Minibinder design against a Micrococcaceae short subunit dehydrogenase

The target is a short subunit dehydrogenase from Micrococcaceae, and the sequence used may cover only one domain of it.

Target sequence: MTTIALIGAGRGLGAAVARRFGREGFNLALISRSQERVDAFAEELNAEGFTAKGFQANVRDTRSLTEALDKAVQELDPSRS

The binder is a 94-residue minibinder.

Starting sequence: SSRRRIRIFFFFFPEDDEEKLEKAIKEFKEAIKKELKEEVEEVEIEDGGDSFFLYIDPKEEVQEDDEKMVDLAEKSQKIKKKYVPYLNVLGVEE

Co-folded model of the target and the binder:
Amino acid sequence: MTTIALIGAGRGLGAAVARRFGREGFNLALISRSQERVDAFAEELNAEGFTAKGFQANVRDTRSLTEALDKAVQELDPSRS
Amino acid sequence: SSRRRIRIFFFFFPEDDEEKLEKAIKEFKEAIKKELKEEVEEVEIEDGGDSFFLYIDPKEEVQEDDEKMVDLAEKSQKIKKKYVPYLNVLGVEE
């Protein structure tokens, strides 16, 4: 089982990319500055049959992104922890 | 102006060999340029200190087609898996 982490997935091309990877069998780690917005999109994707979860991060902060990705691995791909 | 590109963020964990990771990312860059030369205009690496950003600039005809952009993102991830097996963050910028 493979996880992919995505930024900007909530609209437009980003949403299309998220759905493409979901159809390919990826678990979707959705990363955004807004926990509220990324949770809403994850809920939408889960209702469509995908496996998706939202993680808040400051996308301009490398450490914030690293922490979000580490959390995503633990929650969506525990065999890697 | 509206310019679509694919951005891949690679981060460095303290226990990682930074030199080995940088080499792998450069090899990945060259692989993208070689394997996707008909779809990609340029590939650039930006060193963020404890991270790397790789930017894939698609050719004009690819940028105009949503399906081709989505295909490019998927192809890029498949190639990335061969060279840099680390989990990363991918985005499509507009």
């Amino acid at each position: 089982m493979t996880t992919i982490a995505l930024i900007g997935a909530g609209r437009g091309l980003g949403a299309a990319v998220a759905r493409r990877f979901g159809r390919e069998g990826f678990n979707l780690a959705l990363i955004s500055r807004s926990q509220e917005r990324v949770d809403a999109f994850a809920e939408e994707l889960n209702a469509e049959g995908f496996t998706a979860k939202g993680f808040q991060a400051n996308v301009r902060d490398t450490r914030s992104l690293t922490e979000a990705l580490d959390k995503a691995v633990q929650e969506l791909d525990p065999s890697r922890s | 102006s509206s310019r679509r590109r694919i951005r891949i963020f690679f981060f460095f964990f303290p226990e990682d060999d930074e030199e080995k990771l940088e080499k792998a990312i450069k090899e990945f860059k060259e692989a993208i340029k070689k394997e996707l030369k008909e779809e990609v205009e340029e590939v650039e690496i930006e060193d963020g200190g404890d991270s790397f950003f790789l930017y894939i600039d698609p050719k004009e005809e690819v940028q105009e087609d949503d399906e081709k952009m989505v295909d490019l993102a998927e192809k890029s991830q498949k190639i990335k898996k061969k060279y840099v097996p680390y989990l990363n963050v991918l985005g499509v910028e507009e």

The site comprises the target's first strand (T3 to I7), a helical face running from L13 to E24, another from T62 to D70, and neighbouring loops. It is largely hydrophobic, with charged residues such as R20, E24 and R60. At the start, the binder's fourth strand pairs with the target strand, its third helix lies along target L13 to E24, and its first strand rests against target T62 to L69.

Nothing here is measured experimentally; all structures and binding effects are computational predictions. Each variant is built on the best design so far, called the reference, and compared with it.

Variant 1. The F11M/E67R/V89L/L90D mutant should bind the target far less avidly than the reference. It cannot be placed on the target reliably, so only the old contacts offer clues. Binder F11 lies against target T66 and L69, E67 forms a salt bridge with target R20, and V89 and L90 sit on the pairing strand. An arginine facing R20 and an aspartate beside hydrophobic target L6 both look unfavorable, but neither is tested alone. The starting design remains the reference.

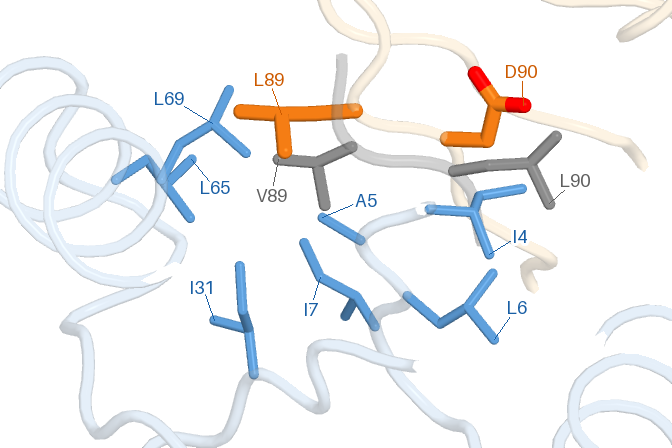
V89L and L90D, laid onto the earlier design's pose near target A5, L6 and I7, with old side chains gray, new ones orange and target residues blue. Throughout, dashed lines are the polar contacts of just the one model drawn; the text counts only contacts that most of the models share.

Variant 2. Grafting D66G/V89F onto the reference is predicted to loosen its grip greatly. Glycine leaves position 66, in the third helix, only grazing target L13. Binder V89 fits against target A5, I7 and I31, whereas phenylalanine keeps A5 and turns toward target L69 and V73. The binder shifts, gaining contacts with target R80 and L65 while its Q77 leaves target I4. The ring may be too bulky for the original arrangement, though glycine could also weaken the helix. Both changes are dropped.

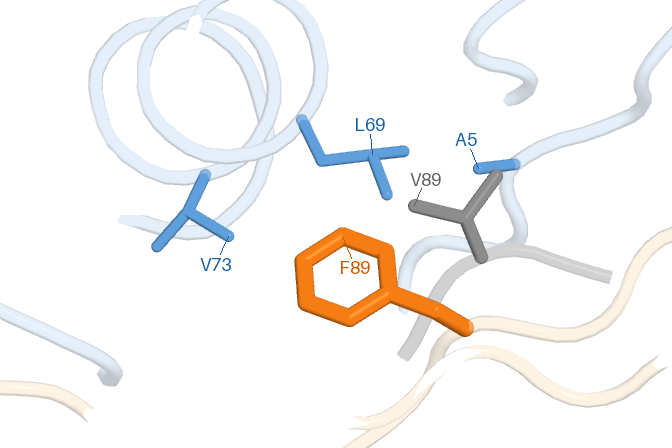
V89F near target A5, L69 and V73, with the old binder laid onto the new pose.

Variant 3. Carrying E67K/E74K, the design is probably a far weaker binder than the reference. Both glutamates sit in the third helix and form salt bridges with target R20. Binder K67 finds no lasting partner, and K74 moves to target F21 and E24, forming a salt bridge with the latter. That bridge apparently cannot make up for replacing acids with positive charges around R20. The reference stands.

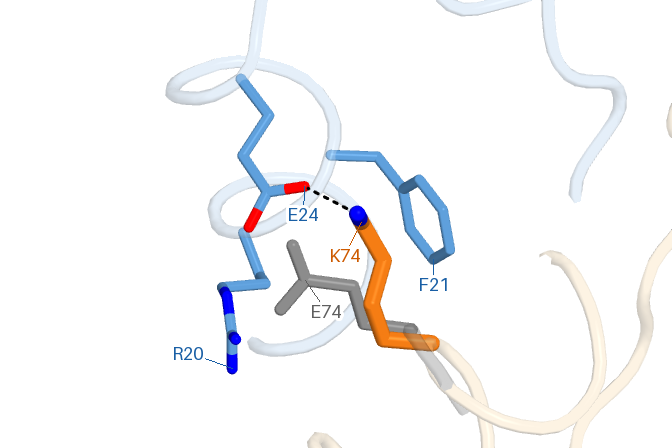
E74K beside target R20, F21 and E24.

Variant 4. Following Q77H, this binder is expected to bind about as tightly as the reference. Binder Q77, further along the same helix, rests against target I4 and F21. Histidine keeps these contacts and also reaches target F26. The patch seems to accept either polar side chain, with no evident benefit from the ring, and Q77 is retained.

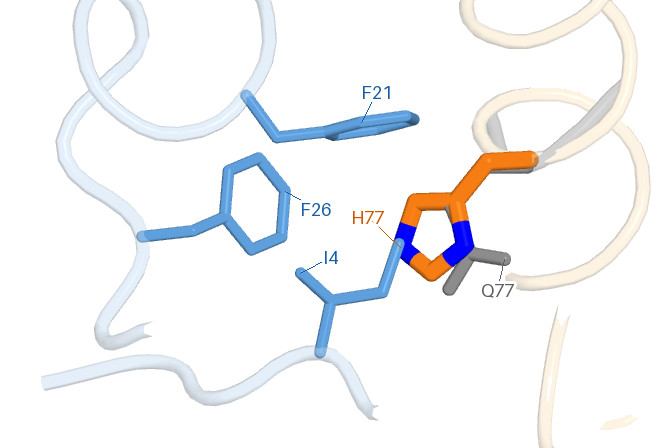
Q77H among target I4, F21 and F26.

Variant 5. The A73V mutant should bind less avidly than the reference. Binder A73 faces target V17 where the helices meet, and valine touches target F21 as well. However, the binder shifts, its E74 losing contact with target E24 and its L87 with target L69. The branched side chain probably needs more room than this spot offers, and valine also suits a helix less well than alanine. A73 stays.

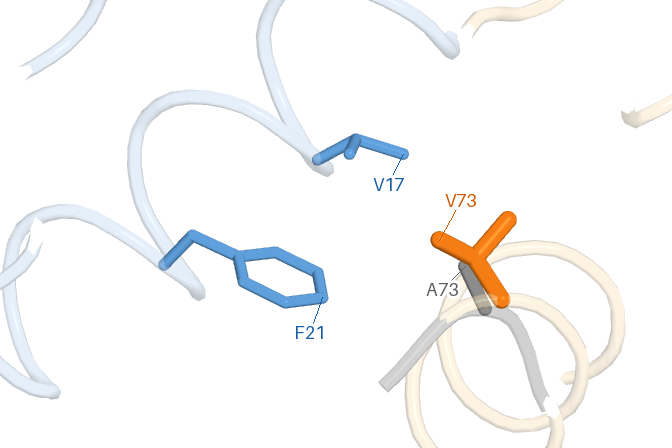
A73V against target V17 and F21.

Variant 6. Grafting F9P/E74D onto the reference improves its predicted grip. In the first strand, F9 lies against target T62 and L65, whereas proline meets target I7. The shorter D74 keeps the salt bridge with target R20 and remains near the like-charged target E24, but no longer presses against either. Binder N88 now rests against target I4 and hydrogen bonds to the backbone of target T3 and A5, while lesser-looking contacts with target L6 and L13 lapse. Extended strand pairing may explain the gain, which cannot be assigned to either change alone. This becomes the reference.

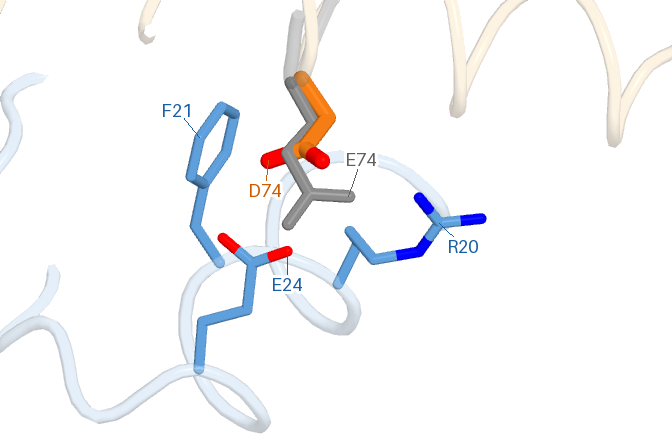
E74D beside target R20, F21 and E24.

Variant 7. Carrying E67R/A73M/L87I/V89I, the design is probably a much weaker binder than the reference. Binder R67 gives up the salt bridge with target R20, and I87, in the loop before the pairing strand, loses target L69. M73 still meets target V17, and I89 adds target L69 to its contacts with A5 and I7. Further along, binder V92 and E94 lose hydrogen bonds to the target backbone. Charge reversal and crowding are both plausible causes, and none of the changes is kept.

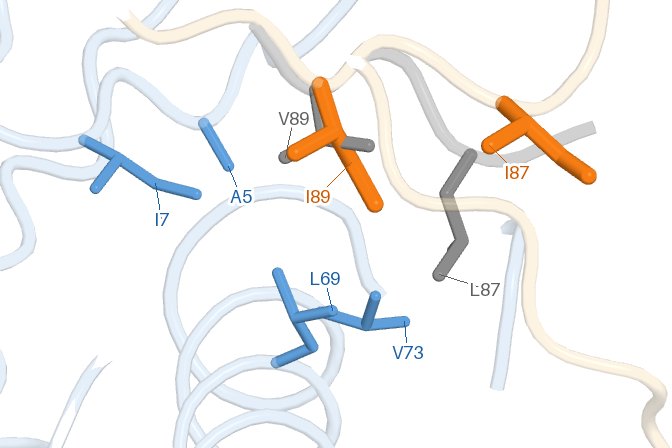
V89I and L87I near target A5, I7, L69 and V73.

Variant 8. Following S51D/N88R, this binder is expected to bind far less tightly than the reference. Position 51, in the third strand, only brushes target T62 with either side chain. At 88, arginine keeps the backbone pairing with target A5 and lies against target T2 and I4, but loses the hydrogen bond to the backbone of target T3. Binder V92 also loses its pairing with target I7. Asparagine may have the right reach for T3, although the new charge at 51 could contribute. The variant is discarded.

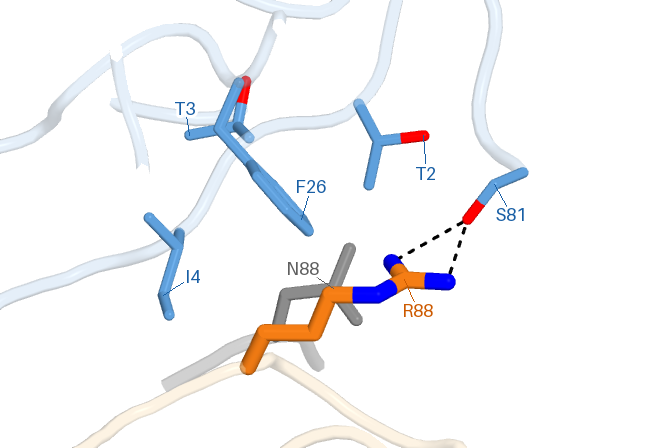
N88R near target T2, T3 and I4.

Variant 9. The K78N/V89F mutant should bind less avidly than the reference. Binder K78, in the third helix, has only slight contact with target E24, and asparagine has no stable partner. F89 again abandons target I7 for L69 and V73, while binder L90 regains target L6. The recurrence suggests that the ring fits poorly beside the target strand, though V89F is not isolated in either case. The reference is unchanged.

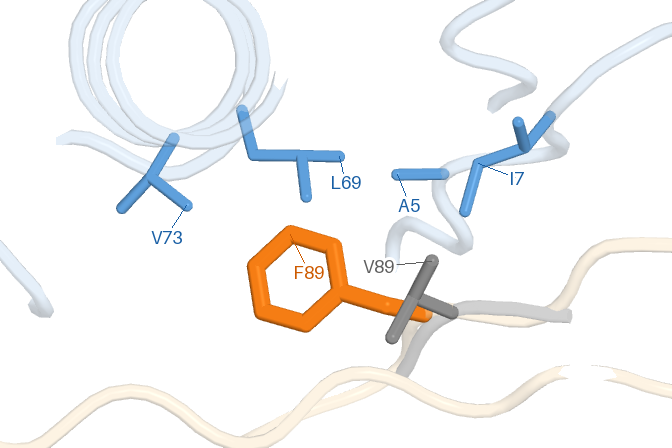
V89F among target A5, I7, L69 and V73.

Variant 10. Grafting D71K/N88Q onto the reference is predicted to loosen its grip. Lysine at 71, in the third helix, removes a salt bridge with target R20. Binder K78 now bridges to target E24 but also approaches the like-charged R20. Glutamine at 88 keeps target I4 and A5 yet, like arginine, misses the backbone of target T3, suggesting that an amide needs the right length here. Either change could account for the decline, and neither is carried forward.

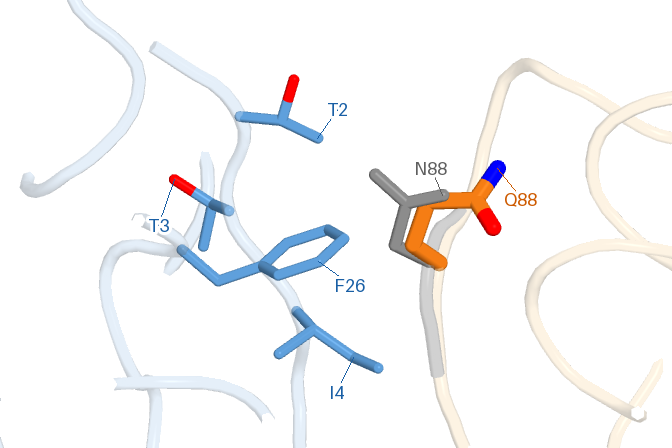
N88Q near target T2, T3 and I4.

Variant 11. Carrying F13H, the design is probably no different a binder from the reference. Binder F13, in the loop after the first strand, lies against target T66, which histidine only skims. The hydrogen bond between binder V92 and target I7 also disappears. Neither contact seems essential, so losing that bond is unlikely by itself to explain variants 7 and 8. F13 is retained.

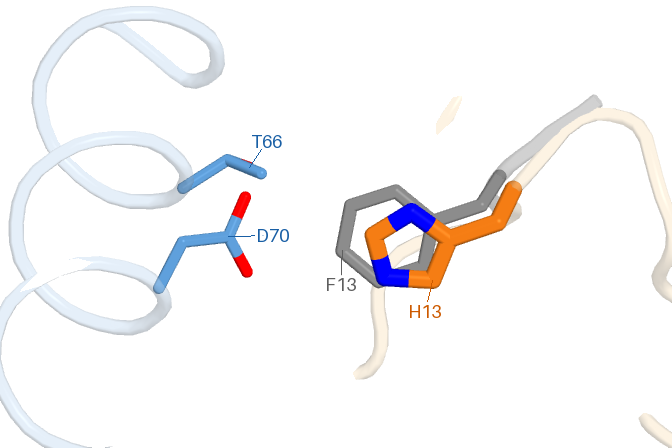
F13H near target T66 and D70.

Variant 12. Following D74K, this binder is expected to bind less tightly than the reference. The change trades a salt bridge with target R20 for one with target E24 and removes the like-charge pairing with E24. Binder L87 and L90 gain hydrophobic contacts, while V92 loses target I7 and V17. Because the change is made alone, it is the clearest evidence that position 74 does better complementing R20 than E24. D74 stays.

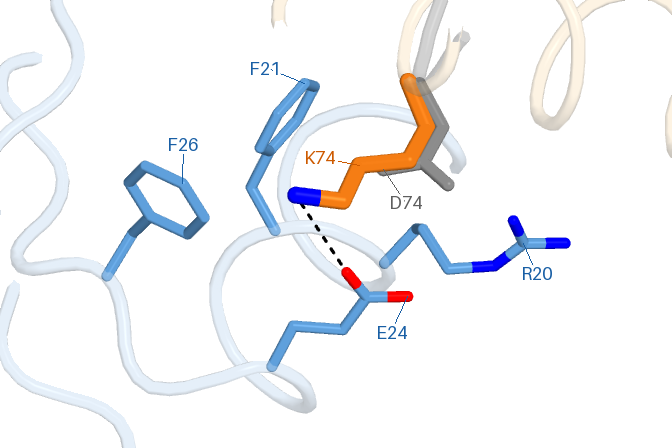
D74K beside target R20, F21, E24 and F26.

Variant 13. The F53W mutant should bind more avidly than the reference. Binder F53, in the third strand, makes no lasting contact with the target, whereas tryptophan reaches target I7 and L65. Binder L90 also picks up target F21, while V92 leaves target V17. The larger ring probably covers hydrophobic surface that phenylalanine cannot reach. This variant becomes the reference.

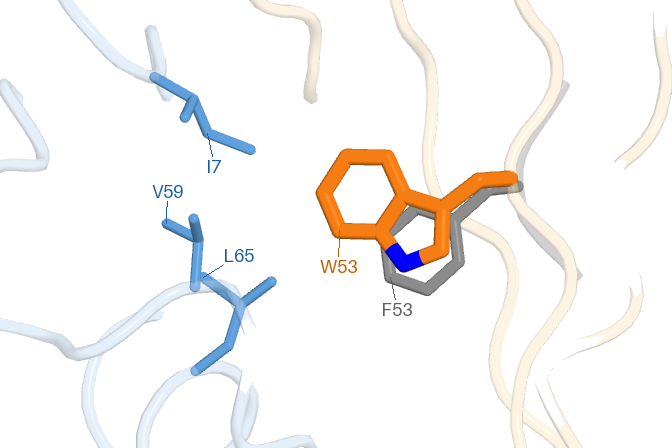
F53W near target I7, V59 and L65.

Variant 14. Grafting S2L/F11P/E60K/D66L onto the reference improves its predicted grip. Binder positions 2, in a loop, and 60, in the second helix, have no steady target contact before or after. Binder D66 only grazes target L13, but leucine settles against both L13 and A16, a natural match for that nonpolar surface. Binder P11 keeps target L65 and T66 and gives up T62 and L69. Binder W53 leaves target I7 and L65, P9 gains L65, and E46 forms a salt bridge with target R60, although binder R7 also comes near that arginine. L66 is a plausible contributor, but the changes are tested only together, and all pass into the new reference.

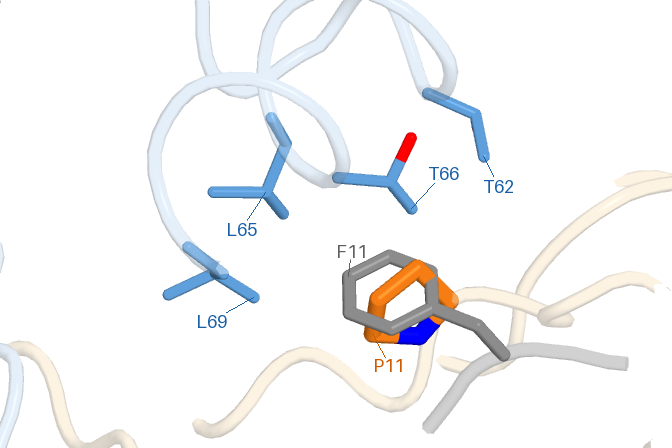
F11P near target T62, L65, T66 and L69.

Variant 15. Carrying F12M/D71L/D74E/V89A, the design is probably a weaker binder than the reference. Binder M12 loses the faint loop contact with target T62 and T66. L71 cannot form a salt bridge with target R20, and the one from binder E67 lapses too, though E74 keeps its own. Alanine at 89 scarcely reaches the target, where valine fits against target A5, I7 and L69. Poorer charge pairing and an underfilled hydrophobic patch could both contribute. The changes are dropped.

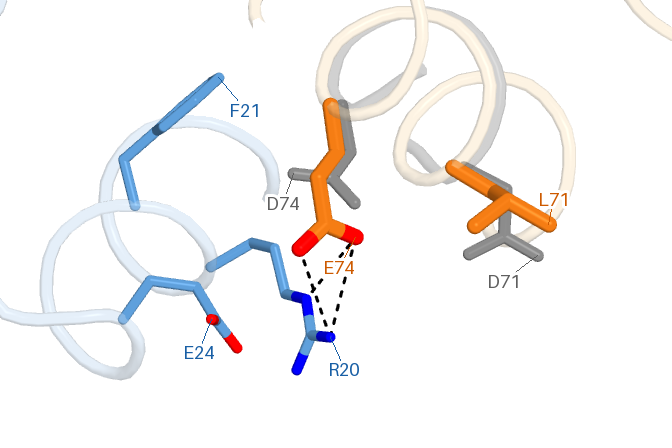
D74E and D71L near target R20, F21 and E24.

Variant 16. Following D74E/K78M/L90R/E94D, this binder is expected to bind far less tightly than the reference. No reliable bound arrangement emerges, so new contacts cannot explain the result. In the reference, binder D74 pairs with target R20, K78 brushes target E24, L90 pairs with the backbone of target A5 and I7, and E94 hydrogen bonds to the backbone of target L13. As in variant 1, position 90 receives a charge beside a hydrophobic strand, which is suggestive but unproven. The reference stands.

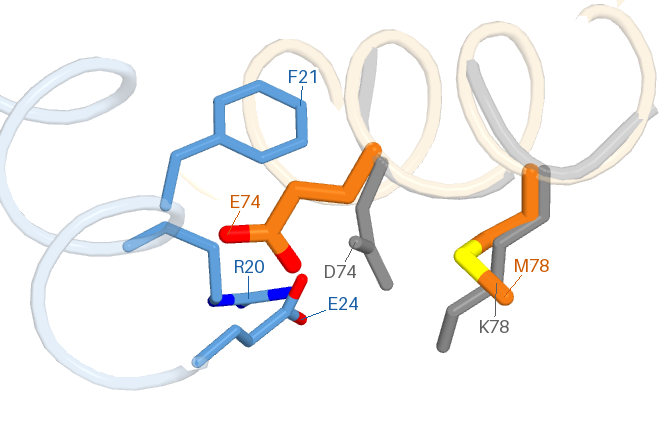
D74E and K78M, laid onto the earlier design's pose near target R20, F21 and E24.

The best design overall is variant 14, which differs from the start by S2L/F9P/F11P/F53W/E60K/D66L/E74D. It is predicted to bind far better than the start, through a confidently modelled interface.

Final sequence: SLRRRIRIPFPFFPEDDEEKLEKAIKEFKEAIKKELKEEVEEVEIEDGGDSFWLYIDPKKEVQEDLEKMVDLADKSQKIKKKYVPYLNVLGVEE

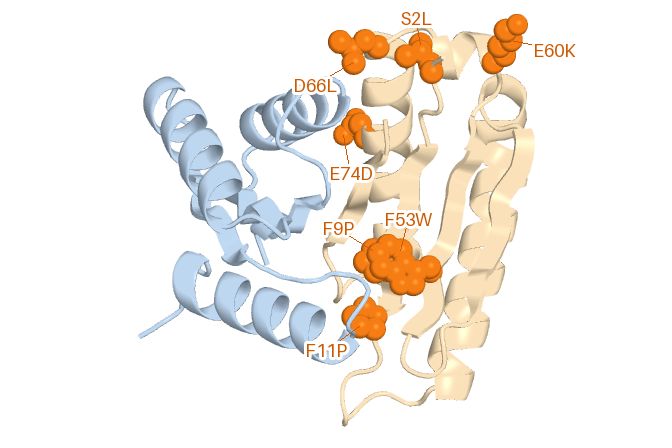
The final complex, with the target pale blue, the binder pale orange and side chains that differ from the start as orange spheres.

The predictions favor a binder that pairs with the target's first strand through positions 88, 90 and 92. They favor asparagine at 88 to reach the backbone of target T3, valine at 89 against target A5, I7 and L69, and leucine at 90. Every variant altering 88, 89 or 90 fares worse, though always with other changes present.

Along the binder's third helix, the predictions favor acids at 67, 71 and 74 around target R20, nonpolar L66 and V70 over target L13 and A16, and a small alanine at 73 facing target V17. Tryptophan is preferred to phenylalanine at 53 and finally rests against target V59 and R60. Prolines at 9 and 11 are accommodated beside target L65, and histidine is tolerated at 13 and 77. The predictions argue against positive charge near target R20, even in exchange for a salt bridge with target E24, against extra bulk at binder 73 and 89, and, more tentatively, against charge at binder 90.